Binder variants against a bacterial lipocalin-like domain-containing protein

Target, a lipocalin-like domain-containing protein: MTRLRARLALAAAIGLLGVAATGAAQDVPAVDVQGAWNAESYILSDGTAHRVAGRIFFTGNDWTVLFFVMEGGEAKRGSGEGGSFTLTGDQLLLTHRYHLSAGEAMPGLAASELRMVARGPDDDAPEEPCQVVRGGERLRLNFPSGNAMTFTRSTRR

Starting minibinder: MTEKQKVELKMDKAQEKYLERTIKAMKEGNQQVLADNPGGMDGETREELEEKLAAVRARLRAA

All structures and binding outcomes described here are computed predictions, not measurements.

1. M41D ranks about level with the starting design, which remains the incumbent. The binder's Met41, in helix 3, rests against target Ser145. The aspartate mutant cannot be placed reliably, so contacts do not explain why the charge is tolerated.

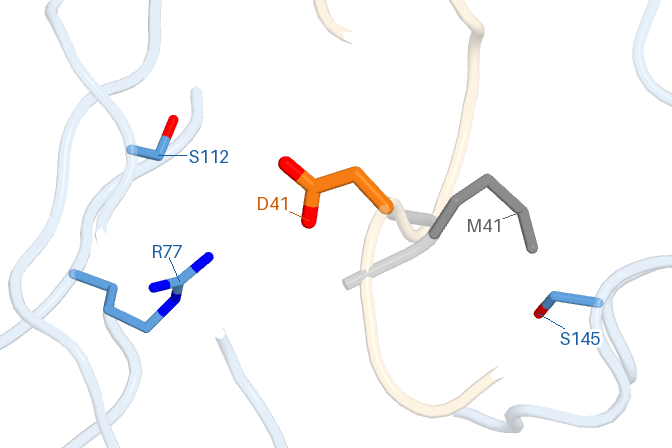
M41D near target Arg77, Ser112 and Ser145, with the old side chain gray, the new one orange and target residues blue. Throughout, dashed lines are the polar contacts of just the one model drawn; the description keeps to bonds found in a majority of the models.

2. E8D makes no real difference and is not kept. In helix 1, binder Glu8 has no stable partner, and the shorter aspartate only grazes target Gln91 in a shifted pose. Neither acid seems to contribute much.

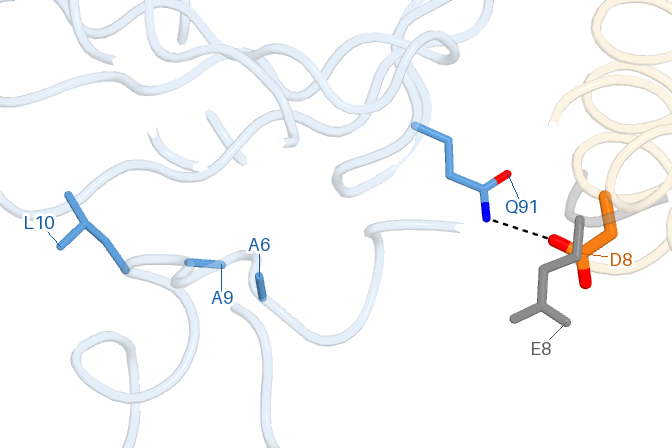
E8D with target Ala6, Ala9, Leu10 and Gln91.

3. K52L is expected to hurt. Lys52, in binder helix 4, lies against target Ser145, and with leucine the pose becomes uncertain. A flexible, charged side chain may suit this polar loop better than a branched hydrocarbon.

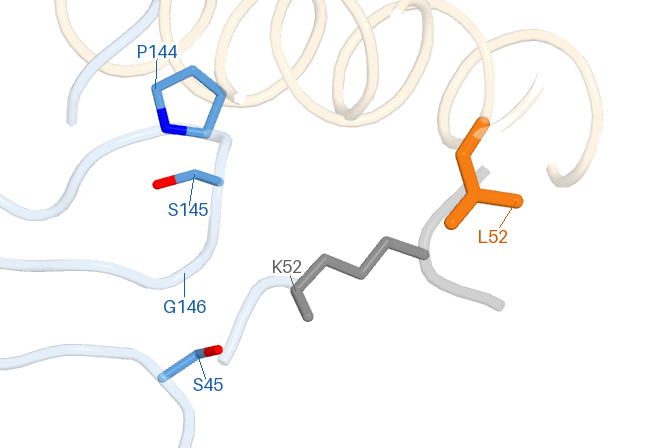
K52L laid onto the earlier design's pose, with target Ser45, Pro144, Ser145 and Gly146.

4. D36E with P38A ranks far higher and becomes the incumbent. In binder helix 2, Asp36 forms salt bridges with target Arg115 and Arg119; the longer glutamate keeps only the second but packs against target His99 and Val117. In helix 3, Pro38 leans on target His96 and Glu128, whereas alanine makes a backbone hydrogen bond to target Tyr42. Extra reach or a freer backbone could be responsible, but neither substitution is tested alone.

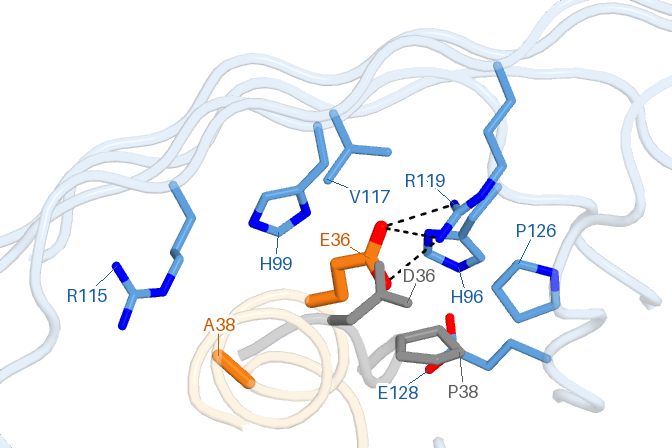
D36E and P38A among target His96, His99, Arg115, Val117, Arg119 and Glu128.

5. With R21L, the modelled interface deteriorates sharply. Binder Arg21, in helix 1, touches target Pro126 and sits near the like charge of target Arg119. Leucine removes that apparent repulsion yet leaves no dependable pose, suggesting that arginine's length or polarity outweighs the cost.

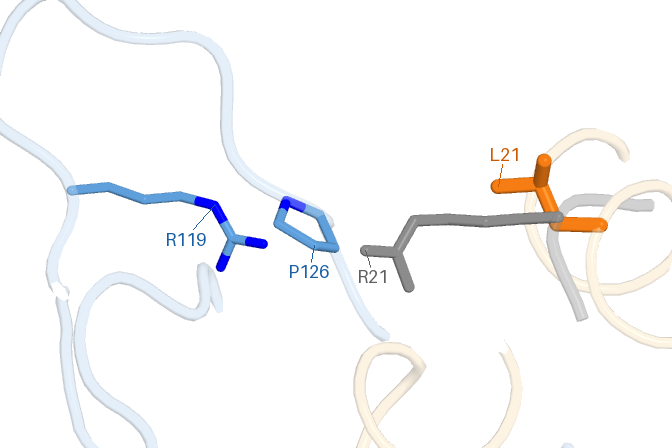
R21L beside target Arg119 and Pro126.

6. The double mutant K10E and G39S ranks lower. In binder helix 1, Lys10 brushes target Thr86 and Leu93, while glutamate holds no lasting contact. In helix 3, Ser39 retains glycine's backbone hydrogen bond to target Tyr42, adds bonds to target Ser79 and Glu81, and meets target Phe67. Binder Met41 leaves target Pro144. The new bonds bring no net benefit, and either substitution could be at fault.

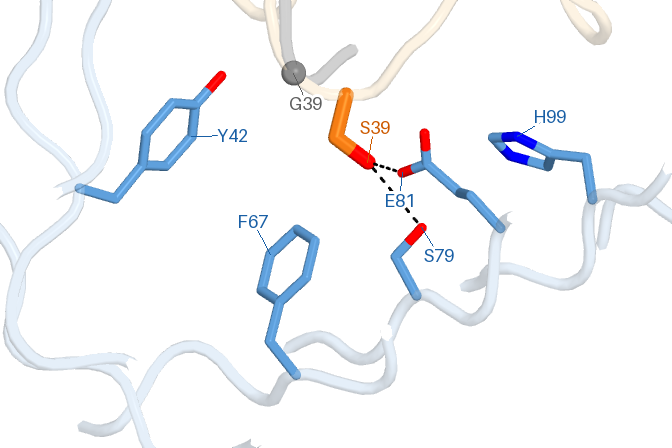
G39S with target Tyr42, Phe67, Ser79 and Glu81.

7. Y18W is expected to help greatly and is carried forward. Tyr18, in binder helix 1, covers target Glu127, Glu128, Pro129 and Pro144; tryptophan trades Glu127 for Ser145. Its broader ring probably fits the surface between the prolines better. The binder also shifts, losing some contacts while the backbones of its Gly39 and Gly40 gain hydrogen bonds to target Arg77 and Ala110, respectively.

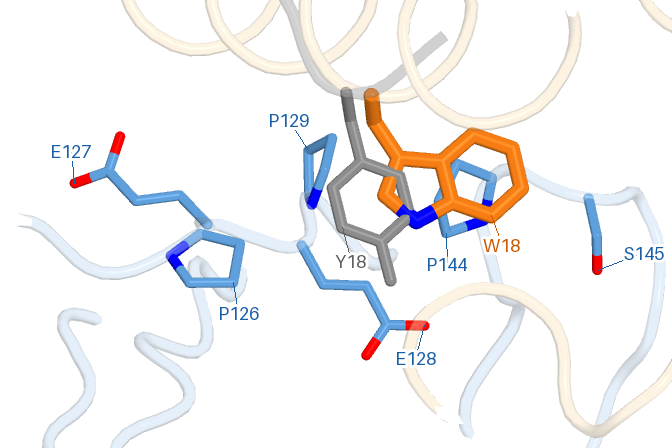
Y18W with target Glu127, Glu128, Pro129, Pro144 and Ser145.

8. A14Y ranks far below the incumbent. The methyl group of binder Ala14, in helix 1, sits directly on target Pro129, and the tyrosine mutant has no trustworthy placement. There is probably too little room for a ring.

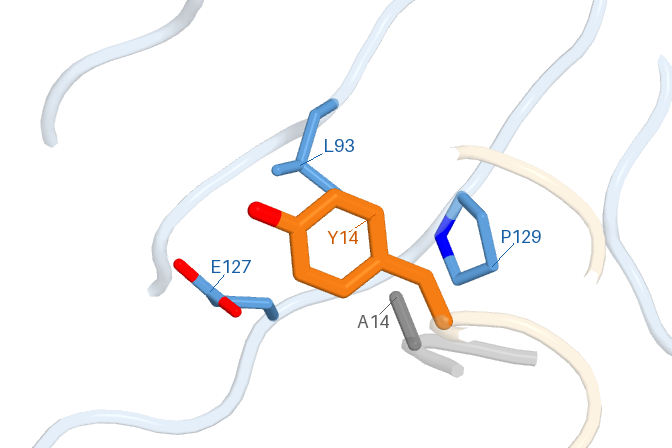
A14Y near target Leu93, Glu127 and Pro129.

9. The modelled interface deteriorates with D42N. Asp42, in binder helix 3, rests on target Gly108, with a hydrogen bond between their backbones. Asparagine only skims that residue and its surroundings, and the shifted binder loses its bonds to target Arg77 and Ala110. Since the side chains are similar in size, the negative charge may matter.

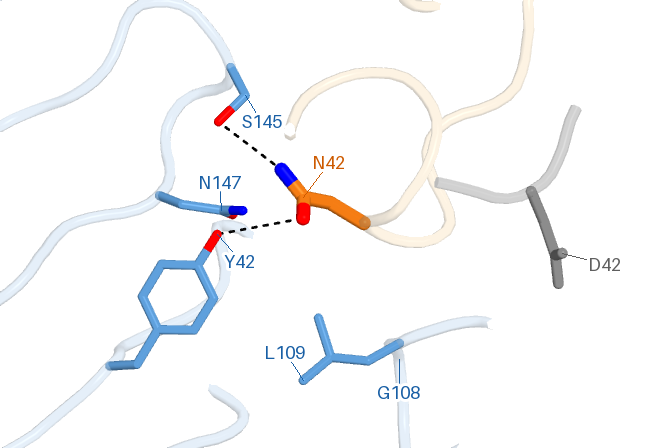
D42N, with the old binder laid onto the new pose, near target Tyr42, Gly108, Leu109 and Asn147.

10. R21F is expected to hurt badly. Binder Arg21 now lies close to both Arg115 and Arg119 of the target, yet phenylalanine, like leucine, leaves the pose unresolved. A hydrophobic side chain appears poorly suited to these charged surroundings.

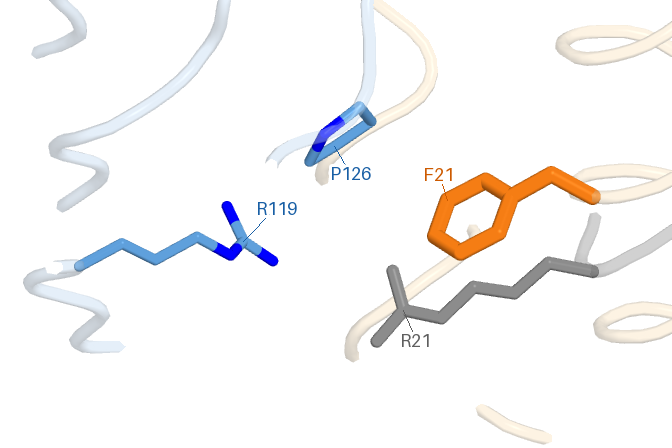
R21F beside target Arg119 and Pro126.

11. W18F ranks much lower. Phenylalanine keeps tryptophan's contacts with target Glu128, Pro129 and Pro144 but misses Ser145, and the binder moves, giving up its bonds to target Arg77 and Ala110. Together with the tyrosine result, this suggests that a single ring is too small here.

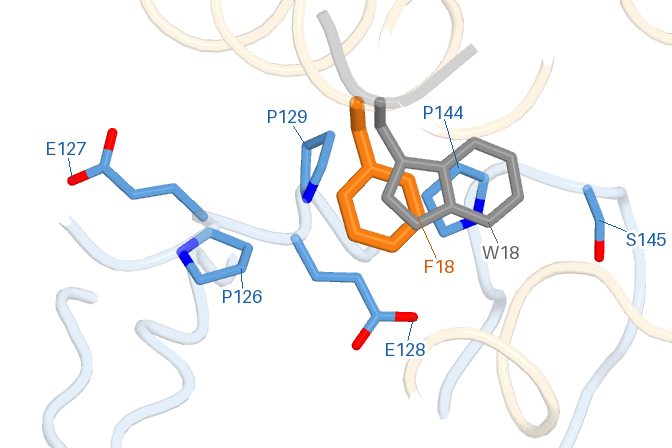
W18F with target Glu128, Pro129, Pro144 and Ser145.

12. M11V causes a large deterioration in the modelled interface. From binder helix 1, Met11 spans target Gln91, Leu93 and Pro129; valine reaches only Gln91, and the pose changes. This strand surface seems to need a long nonpolar side chain, and valine is also less favorable in a helix.

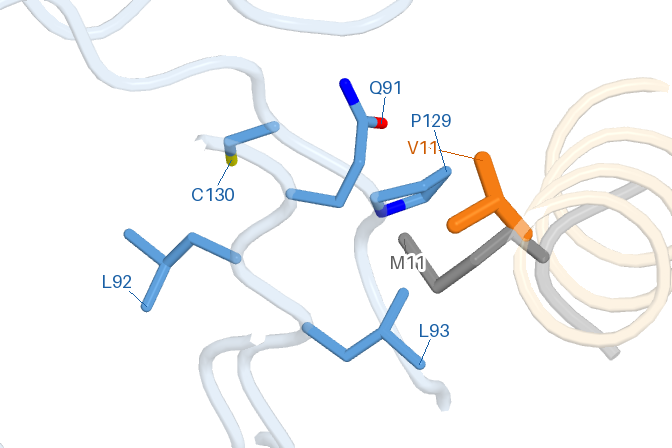
M11V with target Gln91, Leu93 and Pro129.

13. Q15L ranks higher and joins the incumbent. Gln15, in binder helix 1, hardly reaches target Pro129, whereas leucine packs against it, plausibly a better match for the nonpolar ring. The binder also resettles: its Ala35 meets target Arg115, its Asp42 meets target Leu109, and its Glu44 backbone bonds to target Ser145. The bonds to target Arg77 and Ala110 disappear, so they seem dispensable.

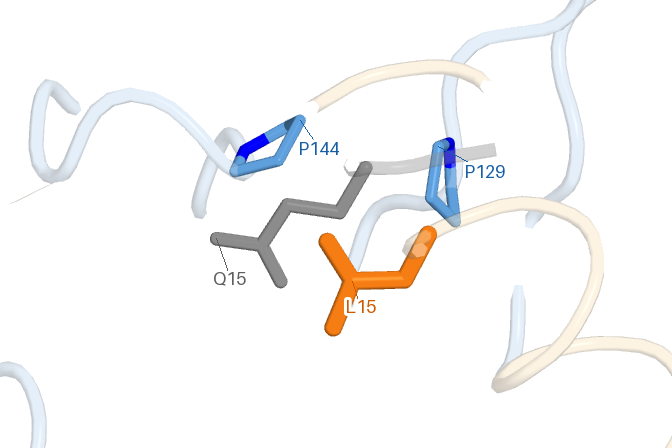
Q15L near target Pro129 and Pro144.

14. Together, E44V and V56A are expected to hurt. Glu44, in a binder loop, lies on target Ser145 and Gly146; valine still touches Ser145 but loses the backbone hydrogen bond. Binder Lys52 also loses its bond to target Pro144. Position 56, in helix 4, has no consistent target contact before or after, but could affect the binder's fold, so the loss cannot be assigned to E44V alone.

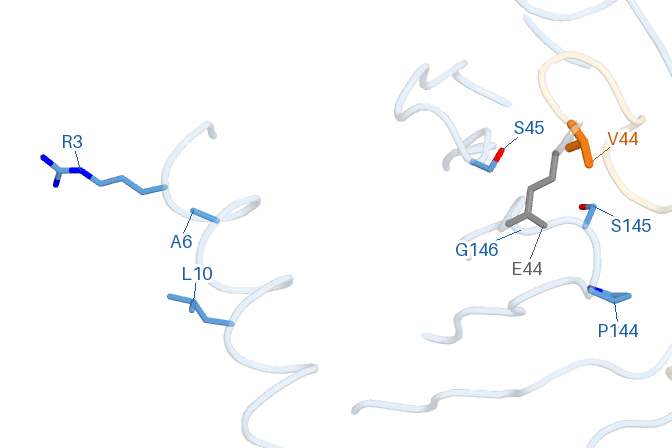
E44V with target Ser45, Pro144, Ser145 and Gly146.

15. E44R leaves the ranking essentially unchanged, and the incumbent stays. Arginine still rests on target Ser145 and replaces glutamate's backbone bond with hydrogen bonds to target Ser45 and Asn147. In the altered pose, binder Trp18 loses target Ser145 and binder Lys52 loses its bond to target Pro144. Gains and losses may cancel, with either charge tolerated.

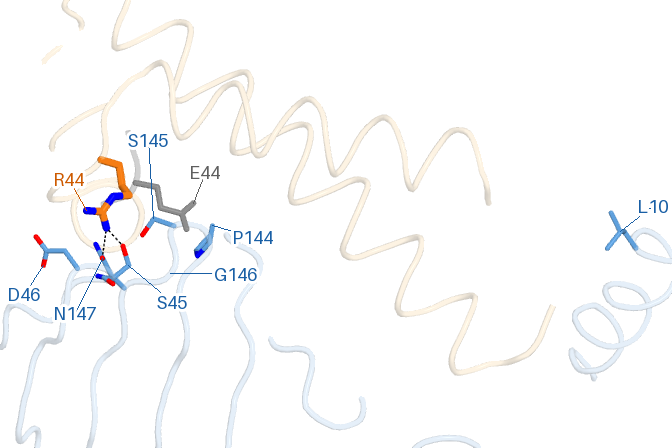
E44R with target Ser45, Ser145, Gly146 and Asn147.

16. K52R ranks lower. Lysine and arginine both donate a hydrogen bond to the backbone of target Pro144, so that contact does not explain the drop. The binder moves, perhaps to accommodate arginine's bulkier tip.

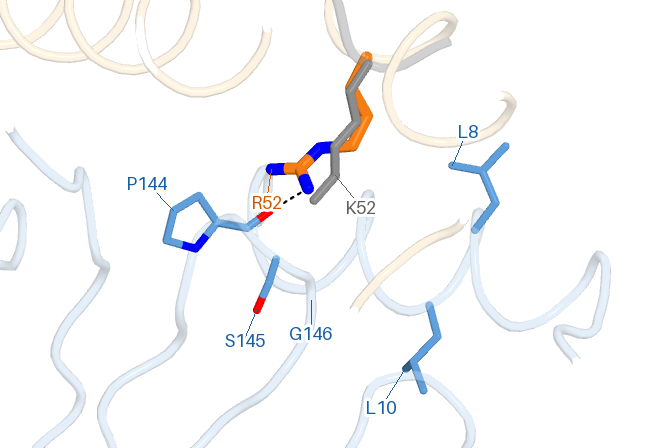
K52R near target Pro144, Ser145 and Gly146.

17. With D42I, the modelled interface deteriorates. Binder Asp42 now hydrogen-bonds to target Tyr42 and Asn147 and touches target Leu109. Isoleucine, whose side chain cannot form hydrogen bonds, merely brushes target Ser145, and binder Glu44 loses its packing as the pose shifts. As with asparagine, losing the carboxylate is the likely cause.

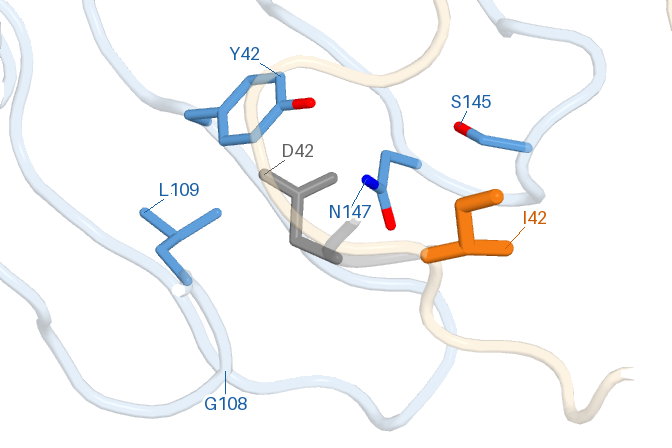
D42I with target Tyr42, Leu109, Ser145 and Asn147.

The best design overall is mutant 13, which carries Q15L, Y18W, D36E and P38A. It ranks far higher than the start, and its interface is predicted with confidence.

Final sequence: MTEKQKVELKMDKALEKWLERTIKAMKEGNQQVLAENAGGMDGETREELEEKLAAVRARLRAA

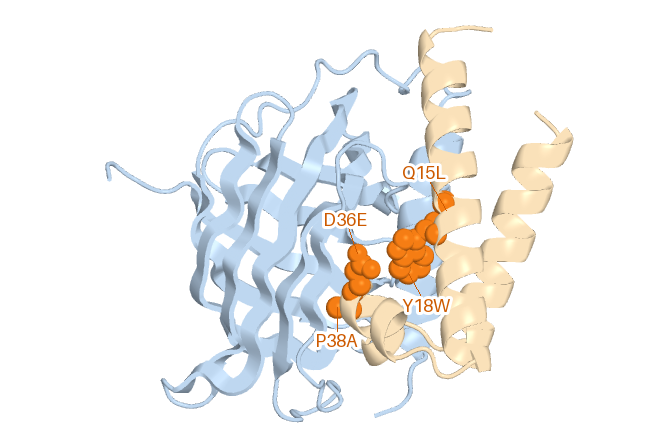
The final complex, with the target pale blue, the binder pale orange and side chains that differ from the start as orange spheres.

The predictions favor a binder whose helix 1 fits closely around target Pro129: a long methionine at 11, a small alanine at 14, a nonpolar leucine at 15 and a broad tryptophan at 18 that extends to target Pro144 and Ser145. Binder Val7 flanks this patch at target Thr88 and Gln91, and binder Arg21 at target Pro126.

Beyond that patch, they favor mostly polar side chains. Binder Glu36, favored in combination with Ala38, pairs with target Arg119, while binder Asp42 bonds to target Tyr42 and Asn147, and binder Lys52 to the backbone of target Pro144. Position 44 accepts glutamate or arginine. Binder Glu48 and Glu51 form salt bridges with target Arg3 and Arg7, respectively, though their importance is untested.

The predictions argue most strongly against bulk at binder position 14, smaller side chains at 11 or 18 and hydrophobic ones at 21. They also disfavor replacing the binder's Asp42 or Lys52, even with a close chemical relative.